# Fitting a nanobody to an ABC transporter protein

The target is an ABC transporter domain-containing protein, or possibly one domain of it. Its binding site spans strands, a helical stretch and a loop, and is rich in acidic side chains, with hydrophobic and basic ones among them.

Target sequence: MLSLREVHKARGQGSQRYSLVIPRLELRAGQQYALVGPSGCGKSTLLDILALVSVPDRVQRFDFATSAGEYDIAELWREGLQKQLADLRSRHLGYVLQTGGLLGYLDVQSNIGLSRKLLGLADDGTVGQLAEQLEIGDQLRKKPAALSVGQRQRVSCARALAHSPQLLLADEPTAALDPLNAGRVMQLLLTQAKKQNACCLIATHDETLARSAGLAVLRIECRRDADGGVTATLGEPN

Starting nanobody: DVQLQASGGGSVQAGGSLRLSCVASQNFSIRSIRGWYRQVPGSQRERVALIIGDDPDYAGSVEGRFTISRDNAKNSIYLQMNNLKPEDSAVYYCRAHQRRAYWGQGTQVTVSS

Predicted starting complex, target first:
Amino acid sequence: MLSLREVHKARGQGSQRYSLVIPRLELRAGQQYALVGPSGCGKSTLLDILALVSVPDRVQRFDFATSAGEYDIAELWREGLQKQLADLRSRHLGYVLQTGGLLGYLDVQSNIGLSRKLLGLADDGTVGQLAEQLEIGDQLRKKPAALSVGQRQRVSCARALAHSPQLLLADEPTAALDPLNAGRVMQLLLTQAKKQNACCLIATHDETLARSAGLAVLRIECRRDADGGVTATLGEPN
Amino acid sequence: DVQLQASGGGSVQAGGSLRLSCVASQNFSIRSIRGWYRQVPGSQRERVALIIGDDPDYAGSVEGRFTISRDNAKNSIYLQMNNLKPEDSAVYYCRAHQRRAYWGQGTQVTVSS
Repeated sequence: MLSLREVHKARGQGSQRYSLVIPRLELRAGQQYALVGPSGCGKSTLLDILALVSVPDRVQRFDFATSAGEYDIAELWREGLQKQLADLRSRHLGYVLQTGGLLGYLDVQSNIGLSRKLLGLADDGTVGQLAEQLEIGDQLRKKPAALSVGQRQRVSCARALAHSPQLLLADEPTAALDPLNAGRVMQLLLTQAKKQNACCLIATHDETLARSAGLAVLRIECRRDADGGVTATLGEPN
Repeated sequence: DVQLQASGGGSVQAGGSLRLSCVASQNFSIRSIRGWYRQVPGSQRERVALIIGDDPDYAGSVEGRFTISRDNAKNSIYLQMNNLKPEDSAVYYCRAHQRRAYWGQGTQVTVSS
């Protein structure tokens, strides 16, 4: 599915420098992973690289294998092939934001179905089915402002899955929720992603929840370097 | 090991045509063969045409004149070059990617005015 070797991203300079190092990352098709580490350790930076929205500074290997083909992501960035990167994002990636990221002027049904509409996919009842499966089926005509935080997160999950992506990325999808709702949203997301055979990577600070959900754990560890800057390094799964 | 054999270069007058071939060893996936780059001495290699997934992609300078294609049975890709110009003169390299980049040995294309 996804294979990275020696992928680096840095921001800032001197004592304000932050560097992310990905020595090796292998995500297998249909498998479910958690990315754990302290707040501010670069989980979002790693997700942005995997989401094809942040260009890495240095890459030995960055391969993305879908049912449609194998892609050399480093080549796509190097050659400035922005249309091809956008096509990969729209067809094969789903992304759940920590804050939900719903369009306030669209109702729930339109938020969930947006990626399907932009791809020209048939109206085959998938939006309604996902809404039922994520326990928001009675909310379809409401705007995001009329929803609870937990309901907005379930709508965001449905939107990310509506086009049946092969890779689902979630950035702290339960961080704003109380523990009962956090467990419910996590279970609903993972259950639906498994039905679609999607590979999942969920960034969370809640390692206990991730392990109880059966996710393979990937850990980011940070250290302060001699120059005062911070280096975050992705470890192997355990 | 991956071996890429590029051929089909030569000399041609401006407006002429050439067809380049790149054949890969049997242990190499046809989908790993990405396409063609070219290099003029003293310059960096530049993209000419790639197959990305099943979709061709062309540099602007060759679009409409060059066509890339794939033959799965022969484990090969081709570059049909029409309406050649003197600025197309270069060494043409095929590229494959299978966990790392692989390059063919190159084939010279020379277009005289």

All structures and binding outcomes here are computed rather than measured. Numbering runs sequentially along each chain, not by an antibody scheme. Each trial makes substitutions in the current lead, the best binder so far.

## 1. S to N at position 32

Q: The binder's S32, in CDR1, has no steady target contact. Is binding lost with N here?

A: Yes, predicted binding declines. N32 hydrogen-bonds to the backbone of target E70, but the binder's I52 loses target L76, and its H97 loses a hydrogen bond to target D72. Binder D55 also nears the like-charged target D87. These costs may outweigh the new bond.

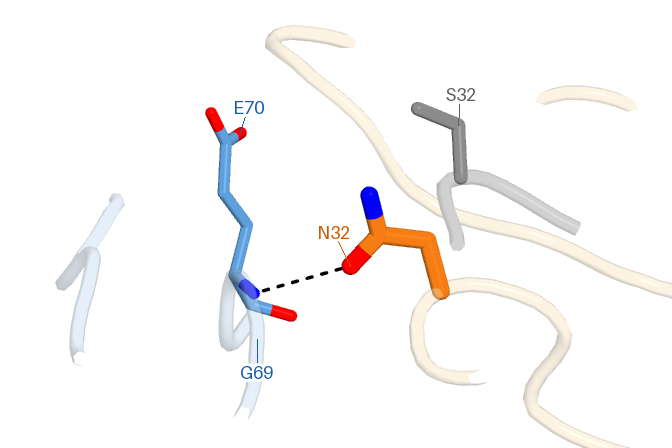
S to N at position 32, with the old side chain gray, the new one orange and target G69 and E70 blue. Here and below, any dashes link polar atoms that lie close in one sampled model; the text follows the consensus of the predictions, so the two can differ.

## 2. R to M at position 34, Q to R at position 98

Q: The binder's R34, in CDR1, hydrogen-bonds to the backbone of target E70, while its Q98, in CDR3, has no lasting contact. What do these substitutions do to binding?

A: They severely impair predicted binding, and no reliable pose emerges. Methionine cannot donate arginine's hydrogen bond, though this trial cannot separate the two changes.

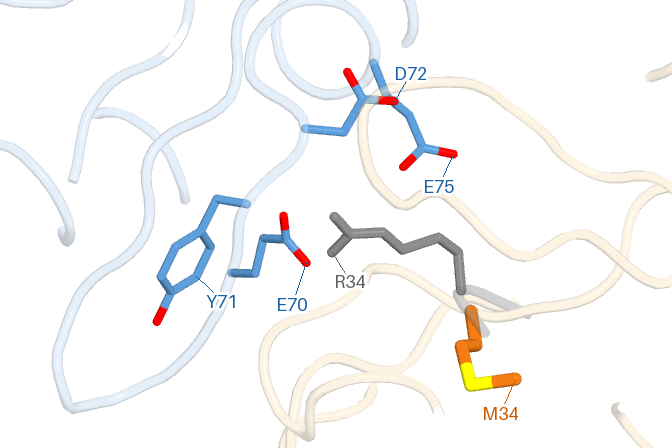
R to M at position 34, overlaid on the earlier pose beside target E70, Y71, D72 and E75.

## 3. H to V at position 97, R to E at position 99

Q: In CDR3, H97 packs against and hydrogen-bonds to target D63 and D72. Binder R99 forms a salt bridge with target E26, near target R61. Does this pair compromise binding?

A: Yes, predicted binding is badly compromised, with no dependable placement. Valine's side chain cannot hydrogen-bond, and glutamate would likely repel target E26. Either could be responsible.

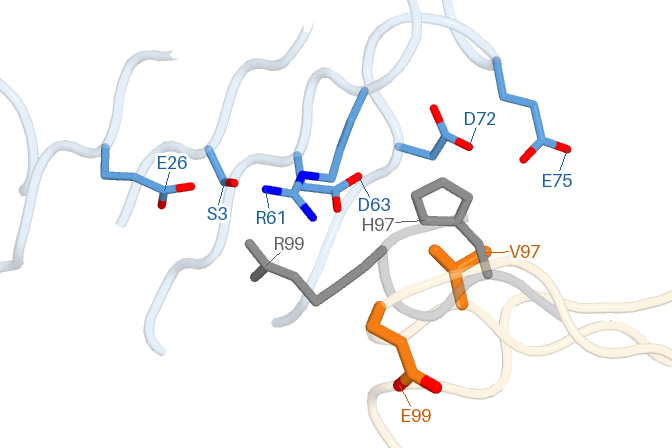
H to V at position 97 and R to E at position 99, with target E26, R61, D63 and D72.

## 4. D to T at position 57

Q: D57, in CDR2, hydrogen-bonds to target Q84. Would T tighten or loosen the grip?

A: Loosen it greatly, in the prediction, leaving the pose uncertain. Threonine may lack the reach or geometry to replace the carboxylate as a hydrogen-bond acceptor.

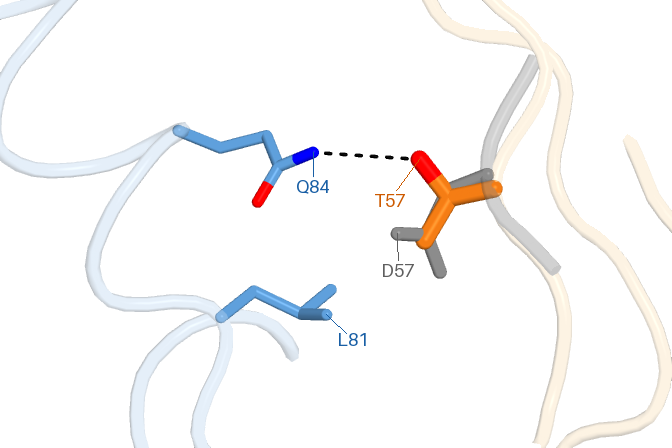
D to T at position 57, with target L81 and Q84.

## 5. A to D at position 101

Q: A101, in CDR3, makes no consistent target contact. With D here, does the binder become less sticky?

A: Yes, it is predicted to be far less sticky and finds no convincing pose. Lost contacts do not explain this, but a negative charge near target D72 may be unwelcome.

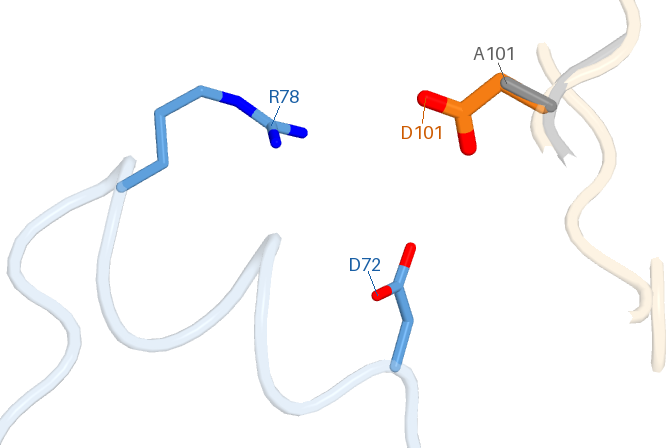
A to D at position 101, overlaid on the earlier pose beside target D72 and R78.

## 6. G to L at position 53

Q: G53, in CDR2, only grazes target A68 and Y71. Is binding lost with L?

A: Yes, predicted binding falls sharply, and the binder cannot be placed reliably. Leucine may crowd the interface or restrict a backbone shape that glycine allows.

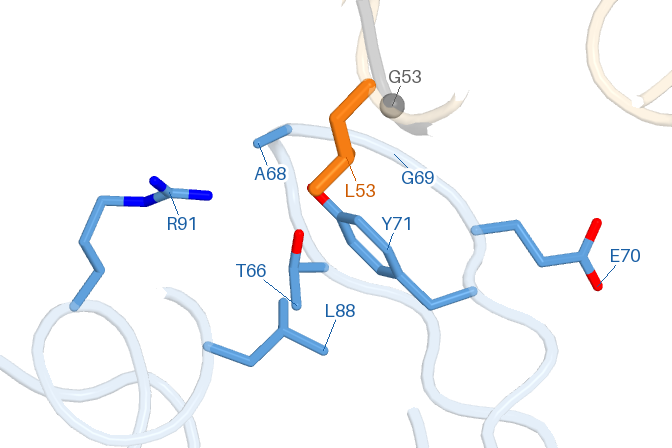
G to L at position 53, overlaid on the earlier pose beside target A68, Y71, L88 and R91.

## 7. R to Q at position 34

Q: Binder R34 donates a hydrogen bond to the backbone of target E70. What does Q here do to binding?

A: It greatly impairs modelled binding, with no trustworthy pose. Glutamine can donate hydrogen bonds too, so arginine's length or positive charge probably matters on this acidic surface.

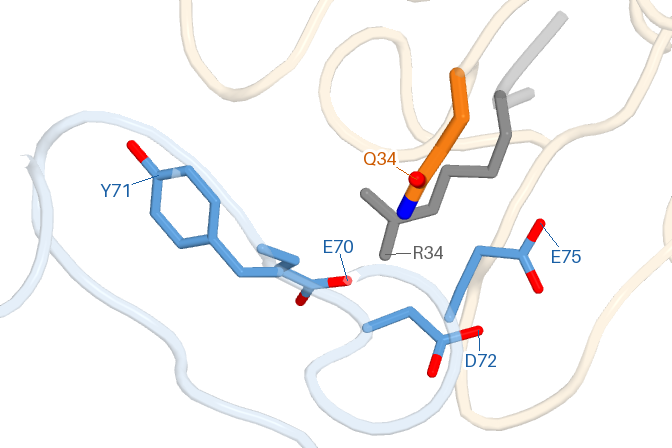
R to Q at position 34, with target E70, Y71, D72 and E75.

## 8. R to T at position 34

Q: The current lead still has R34 bonded to the backbone of target E70. Does T compromise binding?

A: Yes, severely in the prediction, and the pose is again unresolved. Threonine is short and neutral, which supports the idea that polarity alone is not enough here.

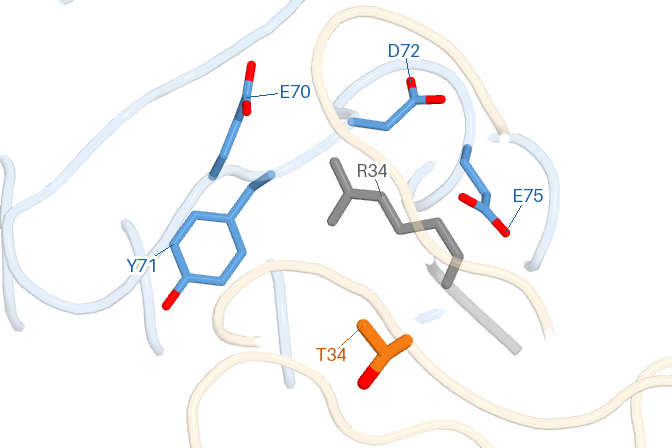
R to T at position 34, with target E70, Y71, D72 and E75.

## 9. R to F at position 31, S to Y at position 32

Q: In CDR1, R31 brushes target A68, and S32 has no stable partner. Would these two aromatic residues tighten or loosen the grip?

A: The computed grip loosens greatly, with no clear placement. The rings may be hard to accommodate, but neither can be singled out.

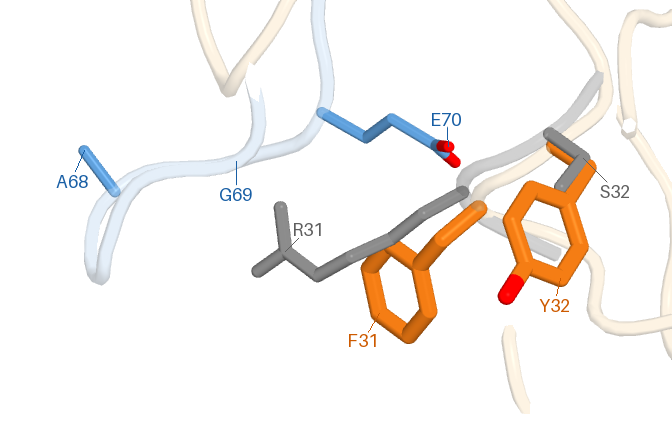
R to F at position 31 and S to Y at position 32, overlaid on the earlier pose beside target A68, G69 and E70.

## 10. I to T at position 30, Q to R at position 98

Q: Neither I30, in CDR1, nor Q98, in CDR3, steadily touches the target. With these substitutions, does the binder become less sticky?

A: No, it is predicted to be stickier and becomes the current lead. Its T30 has no steady contact, and its R98 just skims target E70. Added positive charge may suit the acidic site, but either change could supply the gain. R98 also appeared in trial 2, so losing R34 was the likelier problem there.

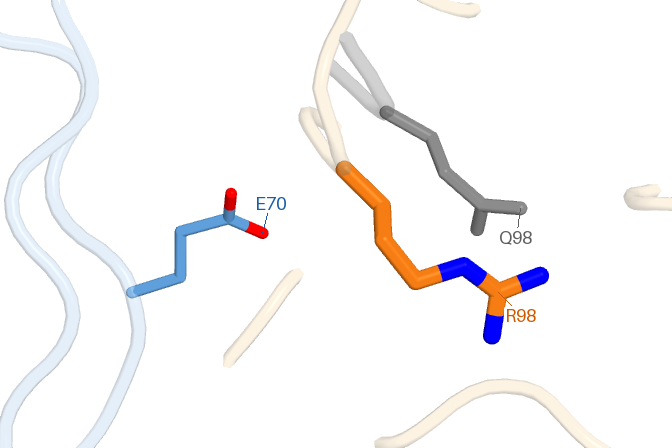
Q to R at position 98, with target E70.

## 11. R to W at position 95

Q: R95, in CDR3, forms salt bridges with target D72 and E75, close to the like-charged target R78. Is binding lost with W?

A: Yes, predicted binding drops steeply, without a credible pose. Tryptophan is bulky and uncharged, and losing the salt bridges probably outweighs any relief from repulsion.

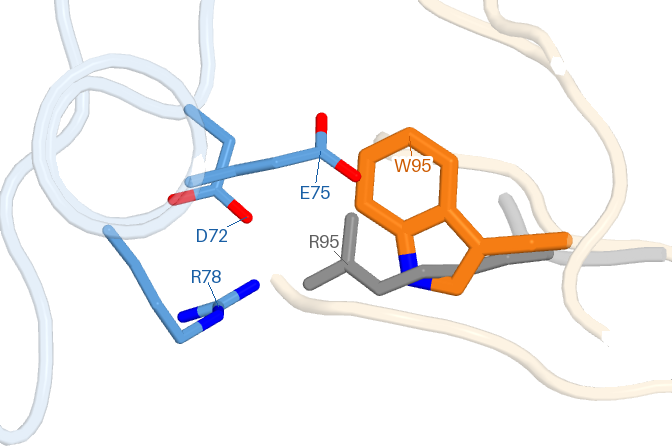
R to W at position 95, overlaid on the earlier pose beside target D72, E75 and R78.

## 12. I to V at position 52

Q: I52, in CDR2, rests against target Y71, L76 and Q84. What does V do to binding?

A: It enhances predicted binding, and this variant becomes the current lead. V52 keeps the same partners, while binder D57 regains its hydrogen bond to target Q84, absent in the preceding lead. A smaller hydrophobic side chain may let the loop settle better.

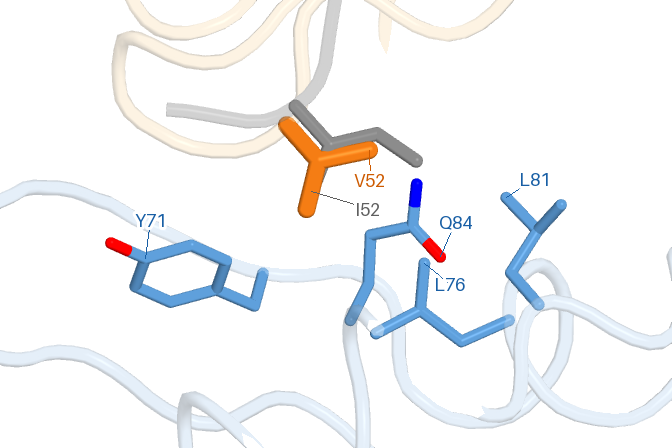
I to V at position 52, with target Y71, L76, L81 and Q84.

## 13. S to G at position 29

Q: S29, in CDR1, has no persistent target contact. Does G compromise binding?

A: It doesn't; predicted binding strengthens, and G29 joins the current lead. It has no steady contact either, and binder R34 loses a salt bridge it had formed with target E75. The contacts do not explain the gain, though glycine might ease the loop's shape.

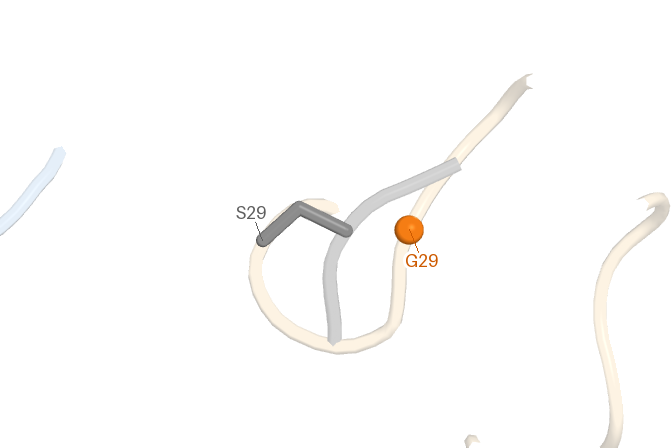
S to G at position 29, with no target residue near enough to draw.

## 14. R to T at position 31

Q: In the current lead, R31 has no steady hold on the target. Would T tighten or loosen the grip?

A: Loosen it greatly, as modelled. T31 lies against target A68, G69 and Y71 and hydrogen-bonds to the backbone of target E70. The pose shifts, bringing binder I33 onto target E75, L76 and L81. Meanwhile, binder R34 and Y37 lose their hydrogen bonds to target E70 and E75, and binder R47 stops packing against target E79. The new contacts apparently cannot make up for those displaced.

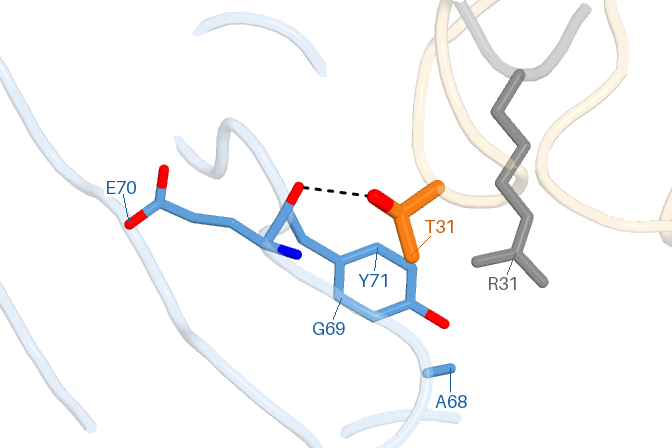
R to T at position 31, with the old binder overlaid on the new pose beside target A68, G69, E70 and Y71.

## 15. G to L at position 53

Q: Binder G53, now beside V52, lightly touches target Y71. With L in this setting, does the binder become less sticky?

A: Yes, it is predicted to be far less sticky. L53 packs against target Y71, D87, L88 and R91, and binder D55 gains a salt bridge with target K83. However, binder L50 and V52 lose their packing against target E75 and L76 respectively, and binder D57 loses its hydrogen bond to target Q84. The added bulk probably unseats CDR2.

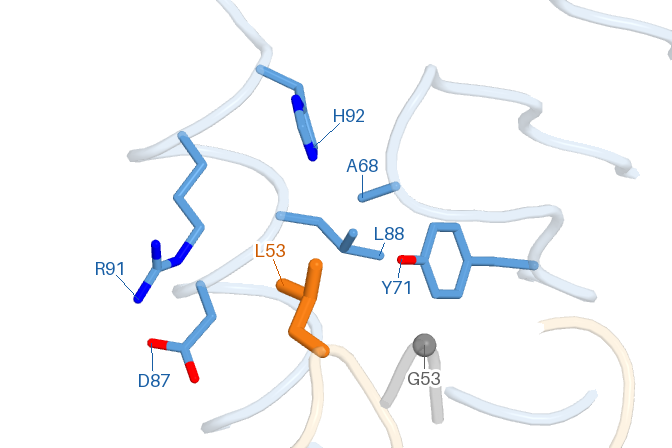
G to L at position 53, with target Y71, D87, L88 and R91.

## What this target wants

The best design comes from trial 13 and is predicted to bind far better than the start, with a confidently modelled interface. It carries S to G at position 29, I to T at position 30, I to V at position 52 and Q to R at position 98.

Final nanobody: DVQLQASGGGSVQAGGSLRLSCVASQNFGTRSIRGWYRQVPGSQRERVALIVGDDPDYAGSVEGRFTISRDNAKNSIYLQMNNLKPEDSAVYYCRAHRRRAYWGQGTQVTVSS

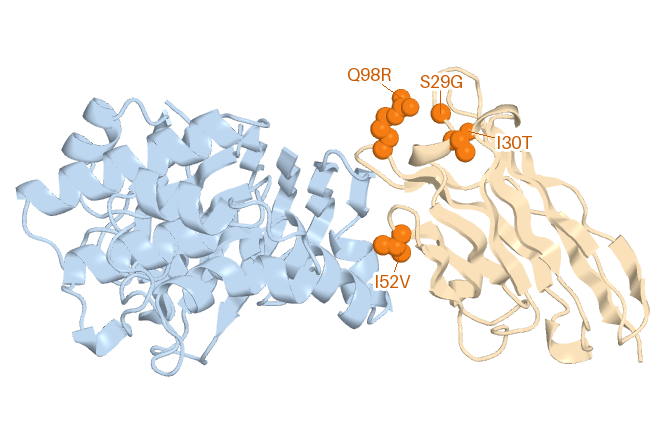
The final complex, with the target pale blue, the binder pale orange and the substituted side chains as orange spheres.

The predictions favor positive charges and hydrogen-bonding groups facing the acidic site. Binder R34 reaches the backbone of target E70, and salt bridges join R47 to target E79, R95 to target D72 and E75, and R99 to target E26. Binder Y37 hydrogen-bonds to target E75, and H97 to target D63 and D72. Positions 37 and 47 are untested, and 97 and 99 are tested only together.

In CDR2, they favor compact hydrophobic packing, with V52 against target Y71 and L76, alongside glycine at 53 and aspartate at 57 for target Q84.

They disfavor replacing the binder's R31, R34 or R95, enlarging positions 32 or 53, and placing an acid at 101. Extra contacts tend not to help when they displace established ones; the predicted gains come from a small trim within the interface and from substitutions at or beyond its edge.